The starting design was a 91-residue minibinder directed against an ASCH domain-containing protein from Lactobacillales. All structures and binding effects described here were predicted by computation and are not experimental results.

Target sequence: MEENLQLFWHQFKVARPEYKSVTVGSAWSFGDSKEMADQLAKLVLSGEKTATASAKVEYEVNNEPLPEVEANRVDIVLDGSNQPVAIIRNTHVYLIPFNEVTASHAYKEGEGDKSLDYWRKEHREFWMRSFKEQAIFGVDIDTMDVVCEEFEVLWAK

Starting binder sequence: SISVSDDELYKFLMENIIALRKAIYERYGISEEEDREGRPRGRGGSRLNYAALINSLSEDEVVDIIREVSPDMSEEEARAYARAMLEKVRQ

A model of the two together, with the target as the first chain:
């Protein structure tokens, strides 16, 4: 764990001693650009973003397990400069086809006008770009499984 | 010349994607540890641009990778897949 992450983690444990027993899972940023990572991290810090979504196929092609709800495991949200900004913990994780993602989930993602139409447009465009960059072909985005995660912020500096 | 349909290409790529990525990593000296450390979550993409890595390989190098992953594939068939793959990533 890098020194800036270790300091942030220590500050968390000092600020929130009731979480002394939790462990760090991973540290990561949202999106595929500095600007997107900064924007989405701000939504988390403002309380507007309490959910996120990823493509199940990305876990499969990277040979990684799906995220879970684990009471003693948290993640660190990074901003677009890879600086830690929040400690989050999943409260609900489920799979759902893209075309069945709900307006409730879109609202919890907090983007734009928080509508399902906005969420669908932005995520379809995002995955079209992302899958091309990852050389993931032949996936019908409208019917693919989306990993929806709902989370709570445990601490932010 | 032999050509490969999009359906044939996509099926091959997805059935073999882990092995193909591993072979590509070996050509660039990228460890699986480095790739895992950079993998995004939530609306995220990969930190490694696999399409760009593939695009930097010659057709002969891609043929070699395909035949490593599918040793029973003939050189002619592997070259057809290599050309189709390179065409897709170069769009």
């Amino acid at each position: 764990m890098e020194e800036n992450l270790q300091l942030f983690w220590h500050q968390f444990k000092v600020a929130r001693p009731e979480y002394k027993s939790v462990t760090v899972g991973s540290a990561w940023s949202f999106g595929d650009s500095k600007e997107m990572a900064d924007q989405l991290a701000k939504l988390v810090l403002s309380g507007e973003k309490t959910a996120t979504a990823s493509a199940k196929v990305e876990y499969e092609v990277n040979n990684e397990p799906l995220p879970e709800v684990e009471a003693n495991r948290v993640d660190i949200v990074l901003d677009g400069s890879n600086q830690p900004v929040a400690i989050i913990r999943n409260t609900h994780v489920y799979l759902i086809p893209f075309n069945e993602v709900t307006a409730s989930h879109a609202y919890k993602e907090g983007e734009g006008d928080k509508s399902l139409d906005y969420w669908r447009k932005e995520h379809r465009e995002f995955w079209m770009r992302s899958f091309k960059e990852q050389a993931i072909f032949g996936v019908d985005i409208d019917t693919m499984d989306v990993v929806c995660e709902e989370f709570e912020v445990l601490w932010a500096k | 010349s032999i050509s490969v349909s999009d359906d044939e290409l996509y099926k091959f790529l997805m059935e073999n994607i882990i092995a193909l990525r591993k072979a590509i990593y070996e050509r660039y000296g990228i460890s699986e540890e480095e790739d895992r450390e950079g993998r995004p979550r939530g609306r995220g993409g990969s930190r490694l641009n696999y399409a760009a890595l593939i695009n930097s390989l010659s057709e002969d190098e891609v043929v070699d990778i395909i035949r490593e992953v599918s040793p029973d594939m003939s050189e002619e068939e592997a070259r057809a897949y290599a050309r189709a793959m390179l065409e897709k990533v170069r769009q």

The binder's first helix lay against target Val61, Asn62, Asn63 and the loop from Ile136 to Gly138. A long binder loop presented Arg39, Arg41 and Arg43 to acidic and aromatic target side chains. Binder Tyr50 and Ala51, in the third helix, made backbone hydrogen bonds with target Glu133, while Lys88 and Val89, in the fifth, packed against target Phe137. Each variant was compared with the parent sequence, meaning the best design up to that point. All substitutions were in the binder.

## Variant 1

Pro40Gln left the modelled interaction essentially unchanged. The loop proline had only grazed target Ser29 and Gly31, and glutamine did little more, also brushing Asp32. The parent sequence was retained.

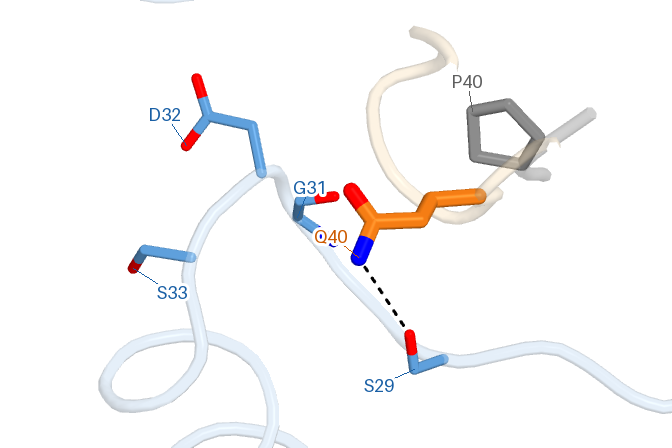
Pro40Gln near target Ser29, Gly31 and Asp32, with the old side chain in gray, the new one in orange and target residues in blue. These views use one predicted model apiece and draw its polar contacts as dashes; the description keeps to bonds found in a majority of the models.

## Variant 2

Arg21Lys/Ser46Trp/Tyr50Ser had a strongly negative predicted effect and was discarded. In the parent sequence, Arg21 of the first helix packed on target Val61 and hydrogen-bonded to Asn62 and the Gln134 backbone, while binder Ser46 and Tyr50 both rested on Gln134. The variant could not be placed reliably, so neither its contacts nor the cause could be established.

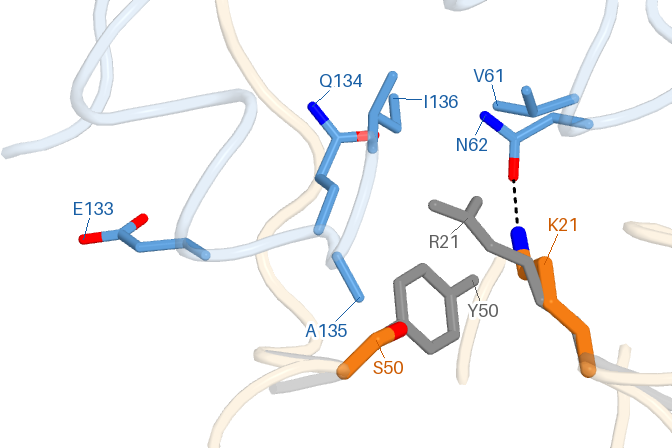
Tyr50Ser and Arg21Lys with target Val61, Asn62, Glu133 and Gln134.

## Variant 3

Arg47Ser made no appreciable difference to predicted binding and was not kept. This loop arginine had only skimmed target Asn82, so probably little was lost when serine made no lasting contact.

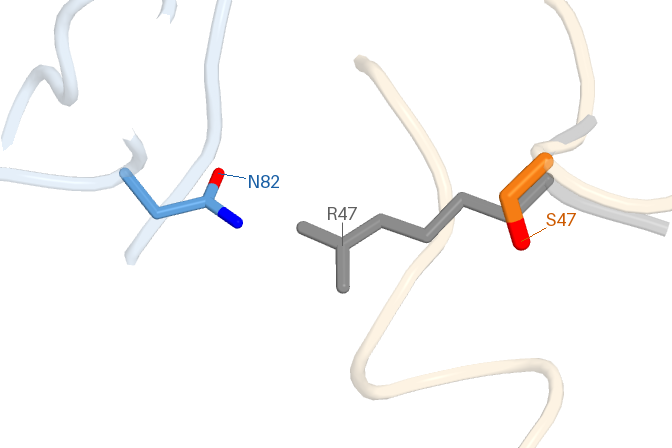
Arg47Ser beside target Asn82.

## Variant 4

With Arg21Gln, the modelled interaction became much weaker, and the variant was dropped. Its placement on the target was uncertain. Glutamine is shorter than arginine, uncharged and poorer in hydrogen-bond donors, and perhaps could not bridge target Asn62 and the Gln134 backbone.

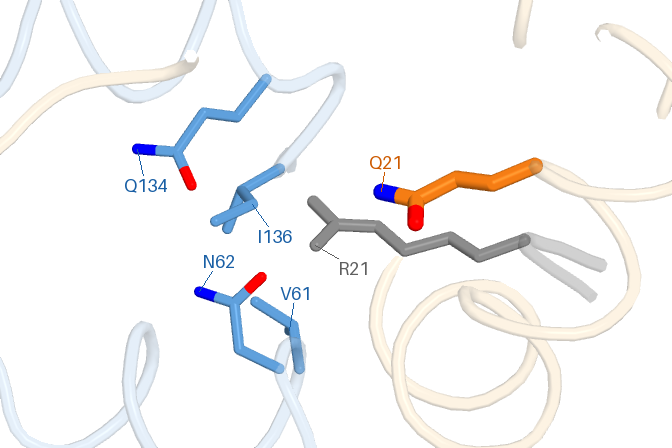
Arg21Gln with target Val61, Asn62 and Gln134.

## Variant 5

Arg41Leu/Gly42Asn/Arg43Gln greatly weakened the modelled interaction and was set aside. Binder Arg41 had packed on target Trp28 and formed salt bridges with Asp75 and Glu149, whereas leucine made only glancing contacts. Binder Arg43 had paired with target Glu111, packed against Met36, His123 and Phe126, and bonded backbone to backbone with Ala53; glutamine instead engaged Phe30 and Thr52. The new Asn42 reached target Trp28 and Glu149, but neutral groups apparently could not replace the charge pairs.

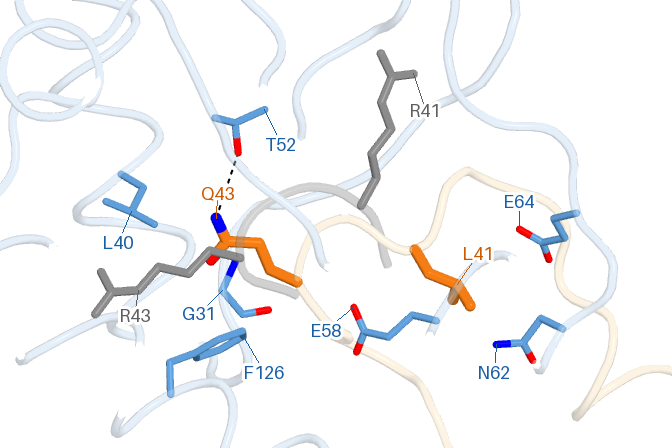
Arg43Gln and Arg41Leu with target Thr52, Glu64 and Phe126.

## Variant 6

The predicted effect of Arg41Ser was strongly negative, and it was not adopted. No dependable binding arrangement emerged. Loss of the pairing with target Asp75 and Glu149, together with the packing on Trp28, was a plausible cause.

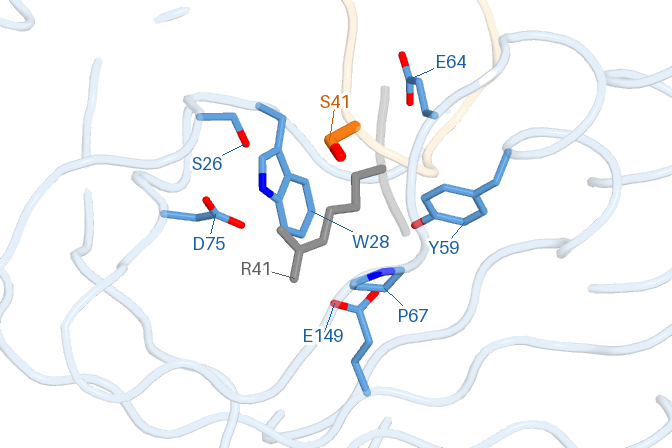
Arg41Ser with target Trp28, Asp75 and Glu149.

## Variant 7

Leu9Phe/Tyr10Asn/Pro40Gln strengthened the modelled interaction and became the parent sequence. In the first helix, Phe9 lightly touched target Phe137, where leucine had made no stable contact, and Asn10 kept the tyrosine's packing on target Gly138 but not on Phe137. Binder Gln40 now hydrogen-bonded to target Ser29. Since Pro40Gln alone had been neutral, the gain probably involved the helix substitutions, though their contributions could not be separated.

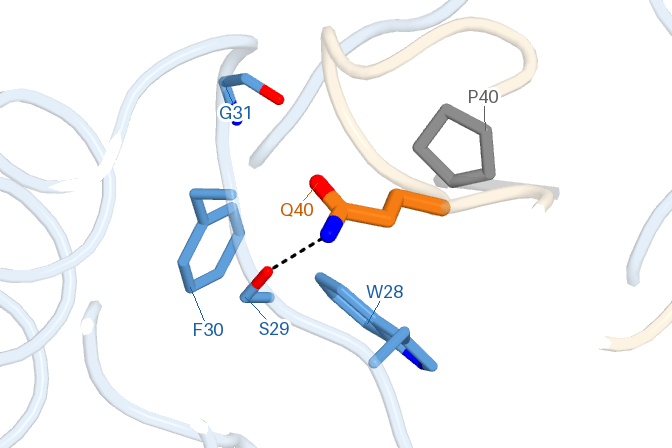
Pro40Gln beside target Trp28, Ser29, Phe30 and Gly31.

## Variant 8

For Met14Arg/Arg21Ala/Asp64Glu the predicted effect was negative, and the parent sequence stood. Binder Arg14 traded methionine's packing on target Ile136 for contact with Val61 and hydrogen bonds to the Phe137 and Gly138 backbone. Binder Ala21 lost all the arginine's contacts, and position 64, in the fourth helix, stayed out of the interface. The binder shifted, with the loss of Arg21 a likely but unisolated contributor to the decline.

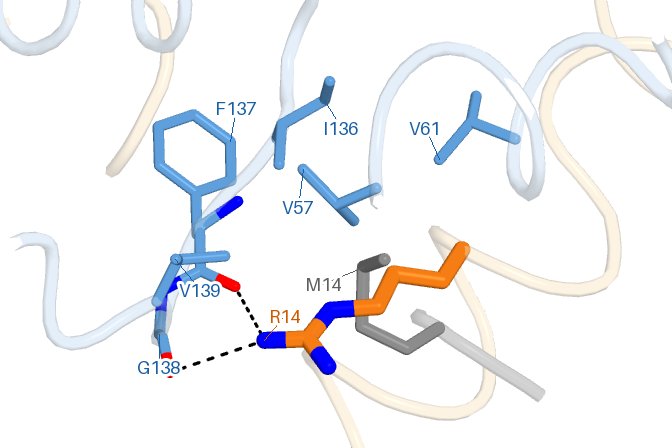
Met14Arg with target Val61, Ile136, Phe137 and Gly138.

## Variant 9

Arg39Leu had a neutral predicted effect and was not carried forward. Leucine gave up the loop arginine's packing on target Asn62 and Glu64 and its salt bridge to Glu64. That ion pair seemed dispensable, perhaps because water competed well for both charges.

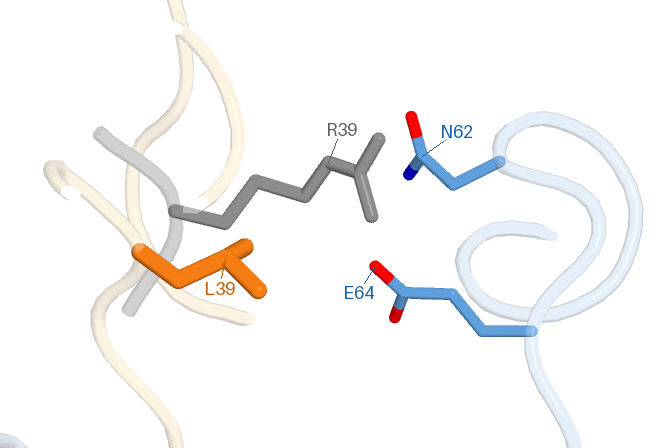
Arg39Leu with target Asn62 and Glu64.

## Variant 10

Arg21His weakened the modelled interaction and was discarded. Histidine preserved the packing on target Val61 and the bond to the Gln134 backbone, but missed Asn62. The binder moved, and its Arg43 lost target Glu111 and His123. Partial mimicry of arginine may explain why histidine cost less than glutamine had.

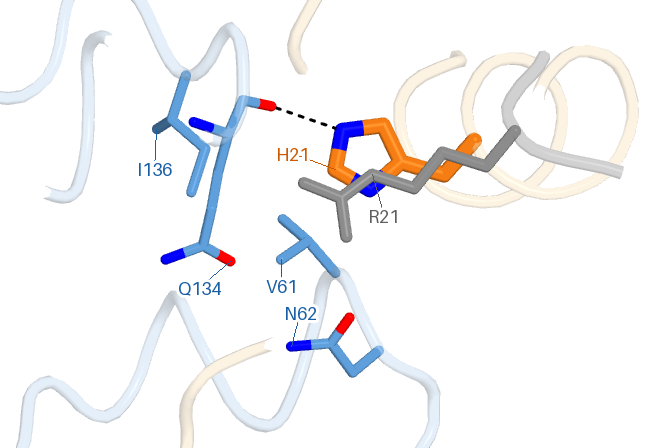
Arg21His with target Val61, Asn62 and Gln134.

## Variant 11

Asn10Ser/Ala51Leu/Lys88Phe made the modelled interaction far weaker and was dropped. Binder Ser10 packed on target Phe137 instead of Gly138, and binder Phe88 added target Lys132 to its Phe137 contact. However, binder Leu51 and Tyr50 both lost their backbone bonds to target Glu133, and binder Arg21 lost target Val61 and Gln134. Leucine may have been too bulky for this close approach, although it was not tested alone.

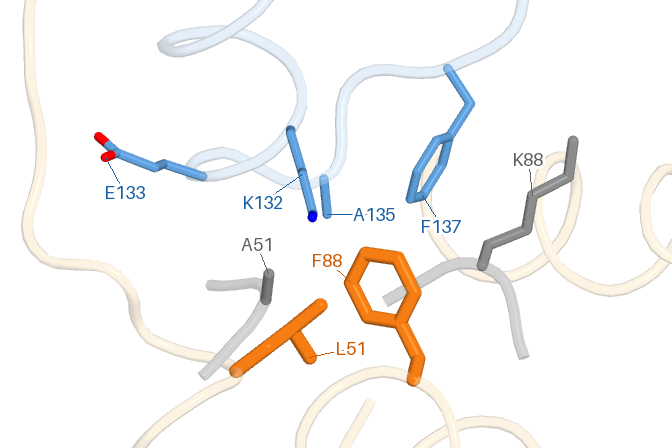
Ala51Leu and Lys88Phe with target Lys132, Glu133, Ala135 and Phe137.

## Variant 12

Ile17Asn/Gln40Arg/Ala51Thr had a negative predicted effect and was not retained. Each new residue kept its predecessor's contacts and added others: Asn17 bonded to the backbone of target Val61, Arg40 packed on target Ser29 and Gly31, and Thr51 reached target Lys132 and Ala135. Binder Arg21, however, lost target Val61 and Asn62. That loss, or placing a polar amide against the nonpolar valine, may have outweighed the additions.

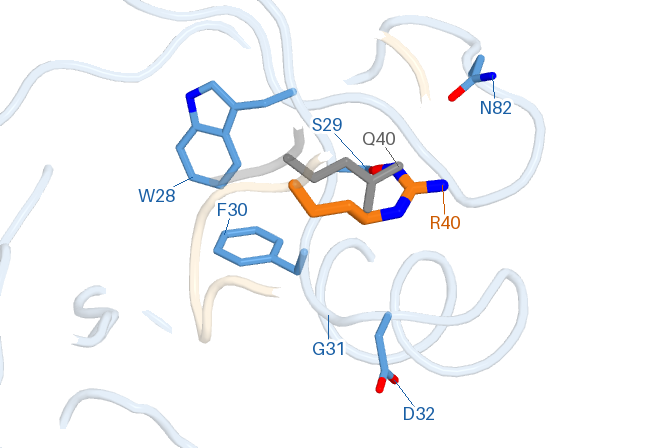
Gln40Arg with target Ser29, Phe30 and Gly31.

## Variant 13

With Leu13His, the modelled interaction grew stronger, and this variant became the parent sequence. Histidine kept leucine's packing on target Phe137 and added a hydrogen bond to the Ala135 backbone. Its first-helix neighbours Phe9, Asn10 and Met14 also gained packing on target Phe137. A ring able both to pack and to hydrogen-bond seemed well suited to this mix of aromatic surface and exposed backbone.

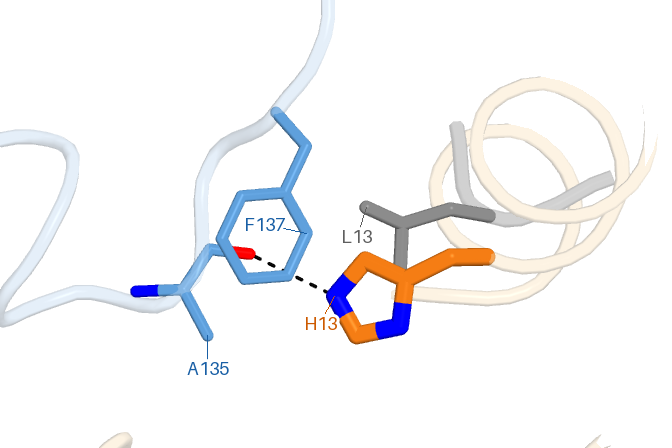
Leu13His with target Ala135 and Phe137.

## Variant 14

The predicted effect of Asn10His/Arg21Ala/Arg39Asn was strongly negative, so it was set aside. Binder His10 preserved the contacts with target Phe137 and Gly138, while Asn39 left target Asn62 and Glu64 to bond through its backbone to Ser29. Binder Ala21 made no lasting contact, and Met14 lost target Ile136 and Phe137. Given the earlier single substitutions, removal of Arg21 was the likeliest cause.

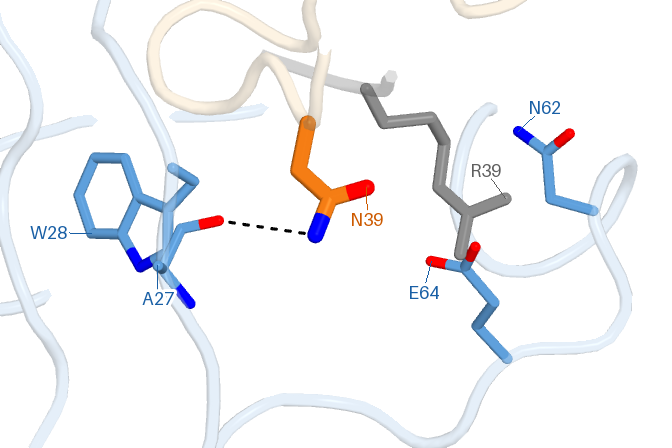
Arg39Asn with target Trp28, Asn62 and Glu64.

## Variant 15

Arg41Met left the modelled interaction about as strong as before and was not adopted. Methionine packed on target Asn82 and bonded through its backbone to Ser29. The binder shifted, and its Arg43 left target Glu111 and His123 to take over Trp28, Asp75 and Glu149. This compensation suggested that the acidic pair needed an arginine, though not necessarily from position 41. Why serine had not allowed the same exchange was unclear.

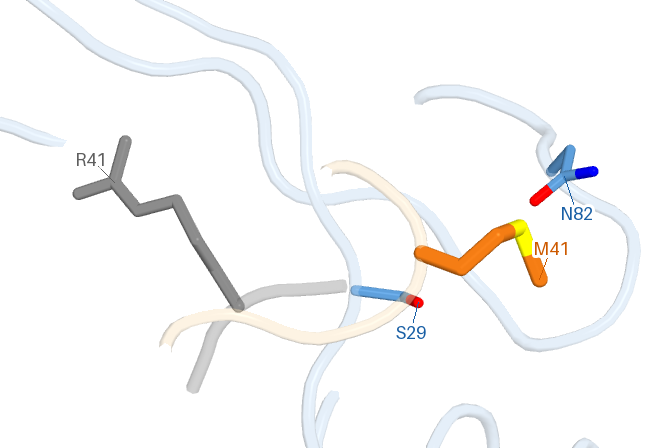
Arg41Met with target Ser29 and Asn82, with the old binder superimposed on the new pose.

## Variant 16

Arg21Val/Gln40His/Gln91Asp weakened the modelled interaction sharply and was discarded. Binder Val21 kept none of the arginine's contacts, and His40 lost the hydrogen bond to target Ser29, while the terminal Asp91 preserved a backbone bond to target Lys132. Binder Arg41 also lost its salt bridges to target Asp75 and Glu149, so two likely anchors were disrupted together.

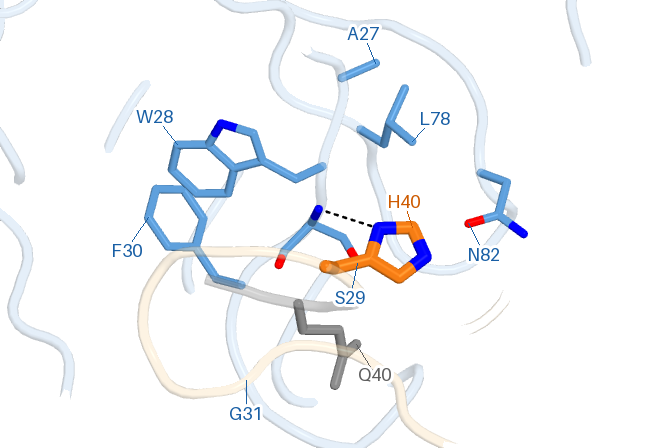
Gln40His with target Ala27, Ser29, Leu78 and Asn82.

## Variant 17

Gly42Gln/Gly45Ala/Arg47Lys produced little predicted change, and the parent sequence was kept. These loop positions touched the target marginally at most, before and after. Binder Arg21 exchanged its packing on target Val61 and its bond to Gln134 for a bond to the Val61 backbone, while keeping Asn62, which suggested some latitude in its placement.

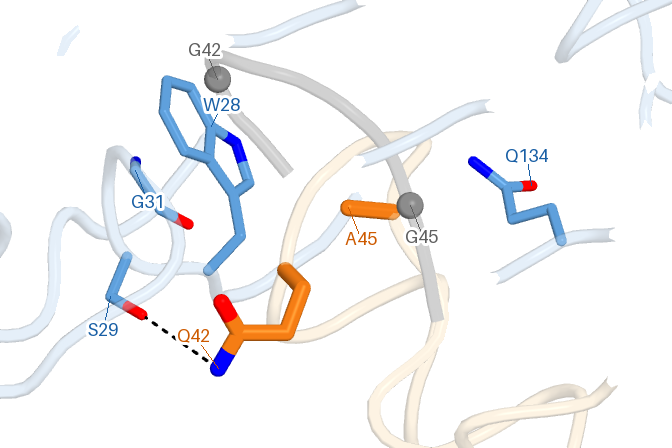
Gly42Gln and Gly45Ala with target Trp28, Ser29, Gly31 and Gln134, with the old binder superimposed on the new pose.

## Variant 18

Gln40Pro/Asn49Thr/Tyr50Arg had a large negative predicted effect and was not kept. Binder Pro40 lost the hydrogen bond to target Ser29, whereas Thr49 added one to the target Glu133 backbone and Arg50 added one to target Asn62. Binder Met14 lost target Phe137, and Arg21 rearranged much as in the preceding variant. These contacts did not readily explain so large a decline.

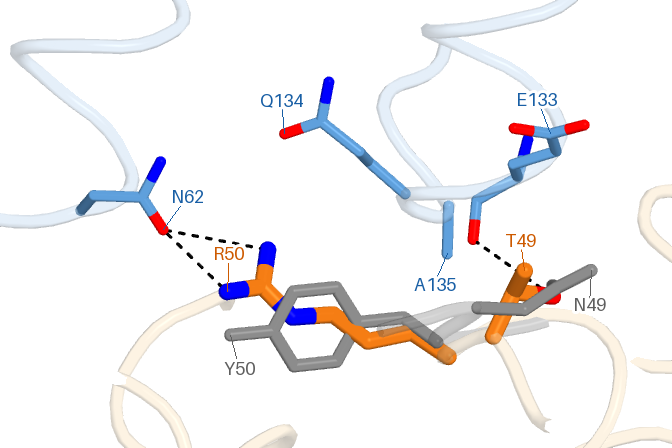
Tyr50Arg and Asn49Thr with target Asn62, Glu133 and Gln134.

## Final design and target preferences

The best design was variant 13, which carried Leu9Phe/Tyr10Asn/Leu13His/Pro40Gln. Its modelled interaction was much stronger than that of the starting design, and its interface was predicted with confidence.

Final binder sequence: SISVSDDEFNKFHMENIIALRKAIYERYGISEEEDREGRQRGRGGSRLNYAALINSLSEDEVVDIIREVSPDMSEEEARAYARAMLEKVRQ

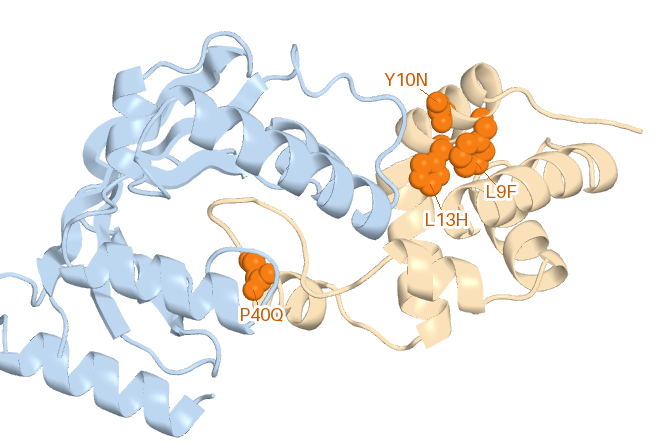
The final complex, with the target in pale blue, the binder in pale orange and side chains that differ from the starting design as orange spheres.

The predictions favored a first helix that surrounded target Phe137 with binder Phe9, Asn10 and Met14, and with a histidine at position 13 that also bonded to the target Ala135 backbone. Nonpolar Ile17 and Ile18 covered target Val61 in the best design. Position 21 favored arginine, long enough to span target Asn62 and Gln134; every variant that replaced it was predicted to bind more weakly.

In the binder loop, the predictions favored keeping an arginine against target Trp28, Asp75 and Glu149, normally Arg41, with Arg43 reaching target Glu111 and Phe126. Positions 39, 42, 45 and 47 tolerated some substitutions, and glutamine at position 40 offered a hydrogen bond to target Ser29. Binder Tyr50 and a small residue at position 51 appeared to suit the backbone pairing with target Glu133, although that evidence came only from combined substitutions. The main things to avoid were replacing Arg21, leaving the target's acidic pair without a positive partner, and adding new contacts at the expense of these anchors.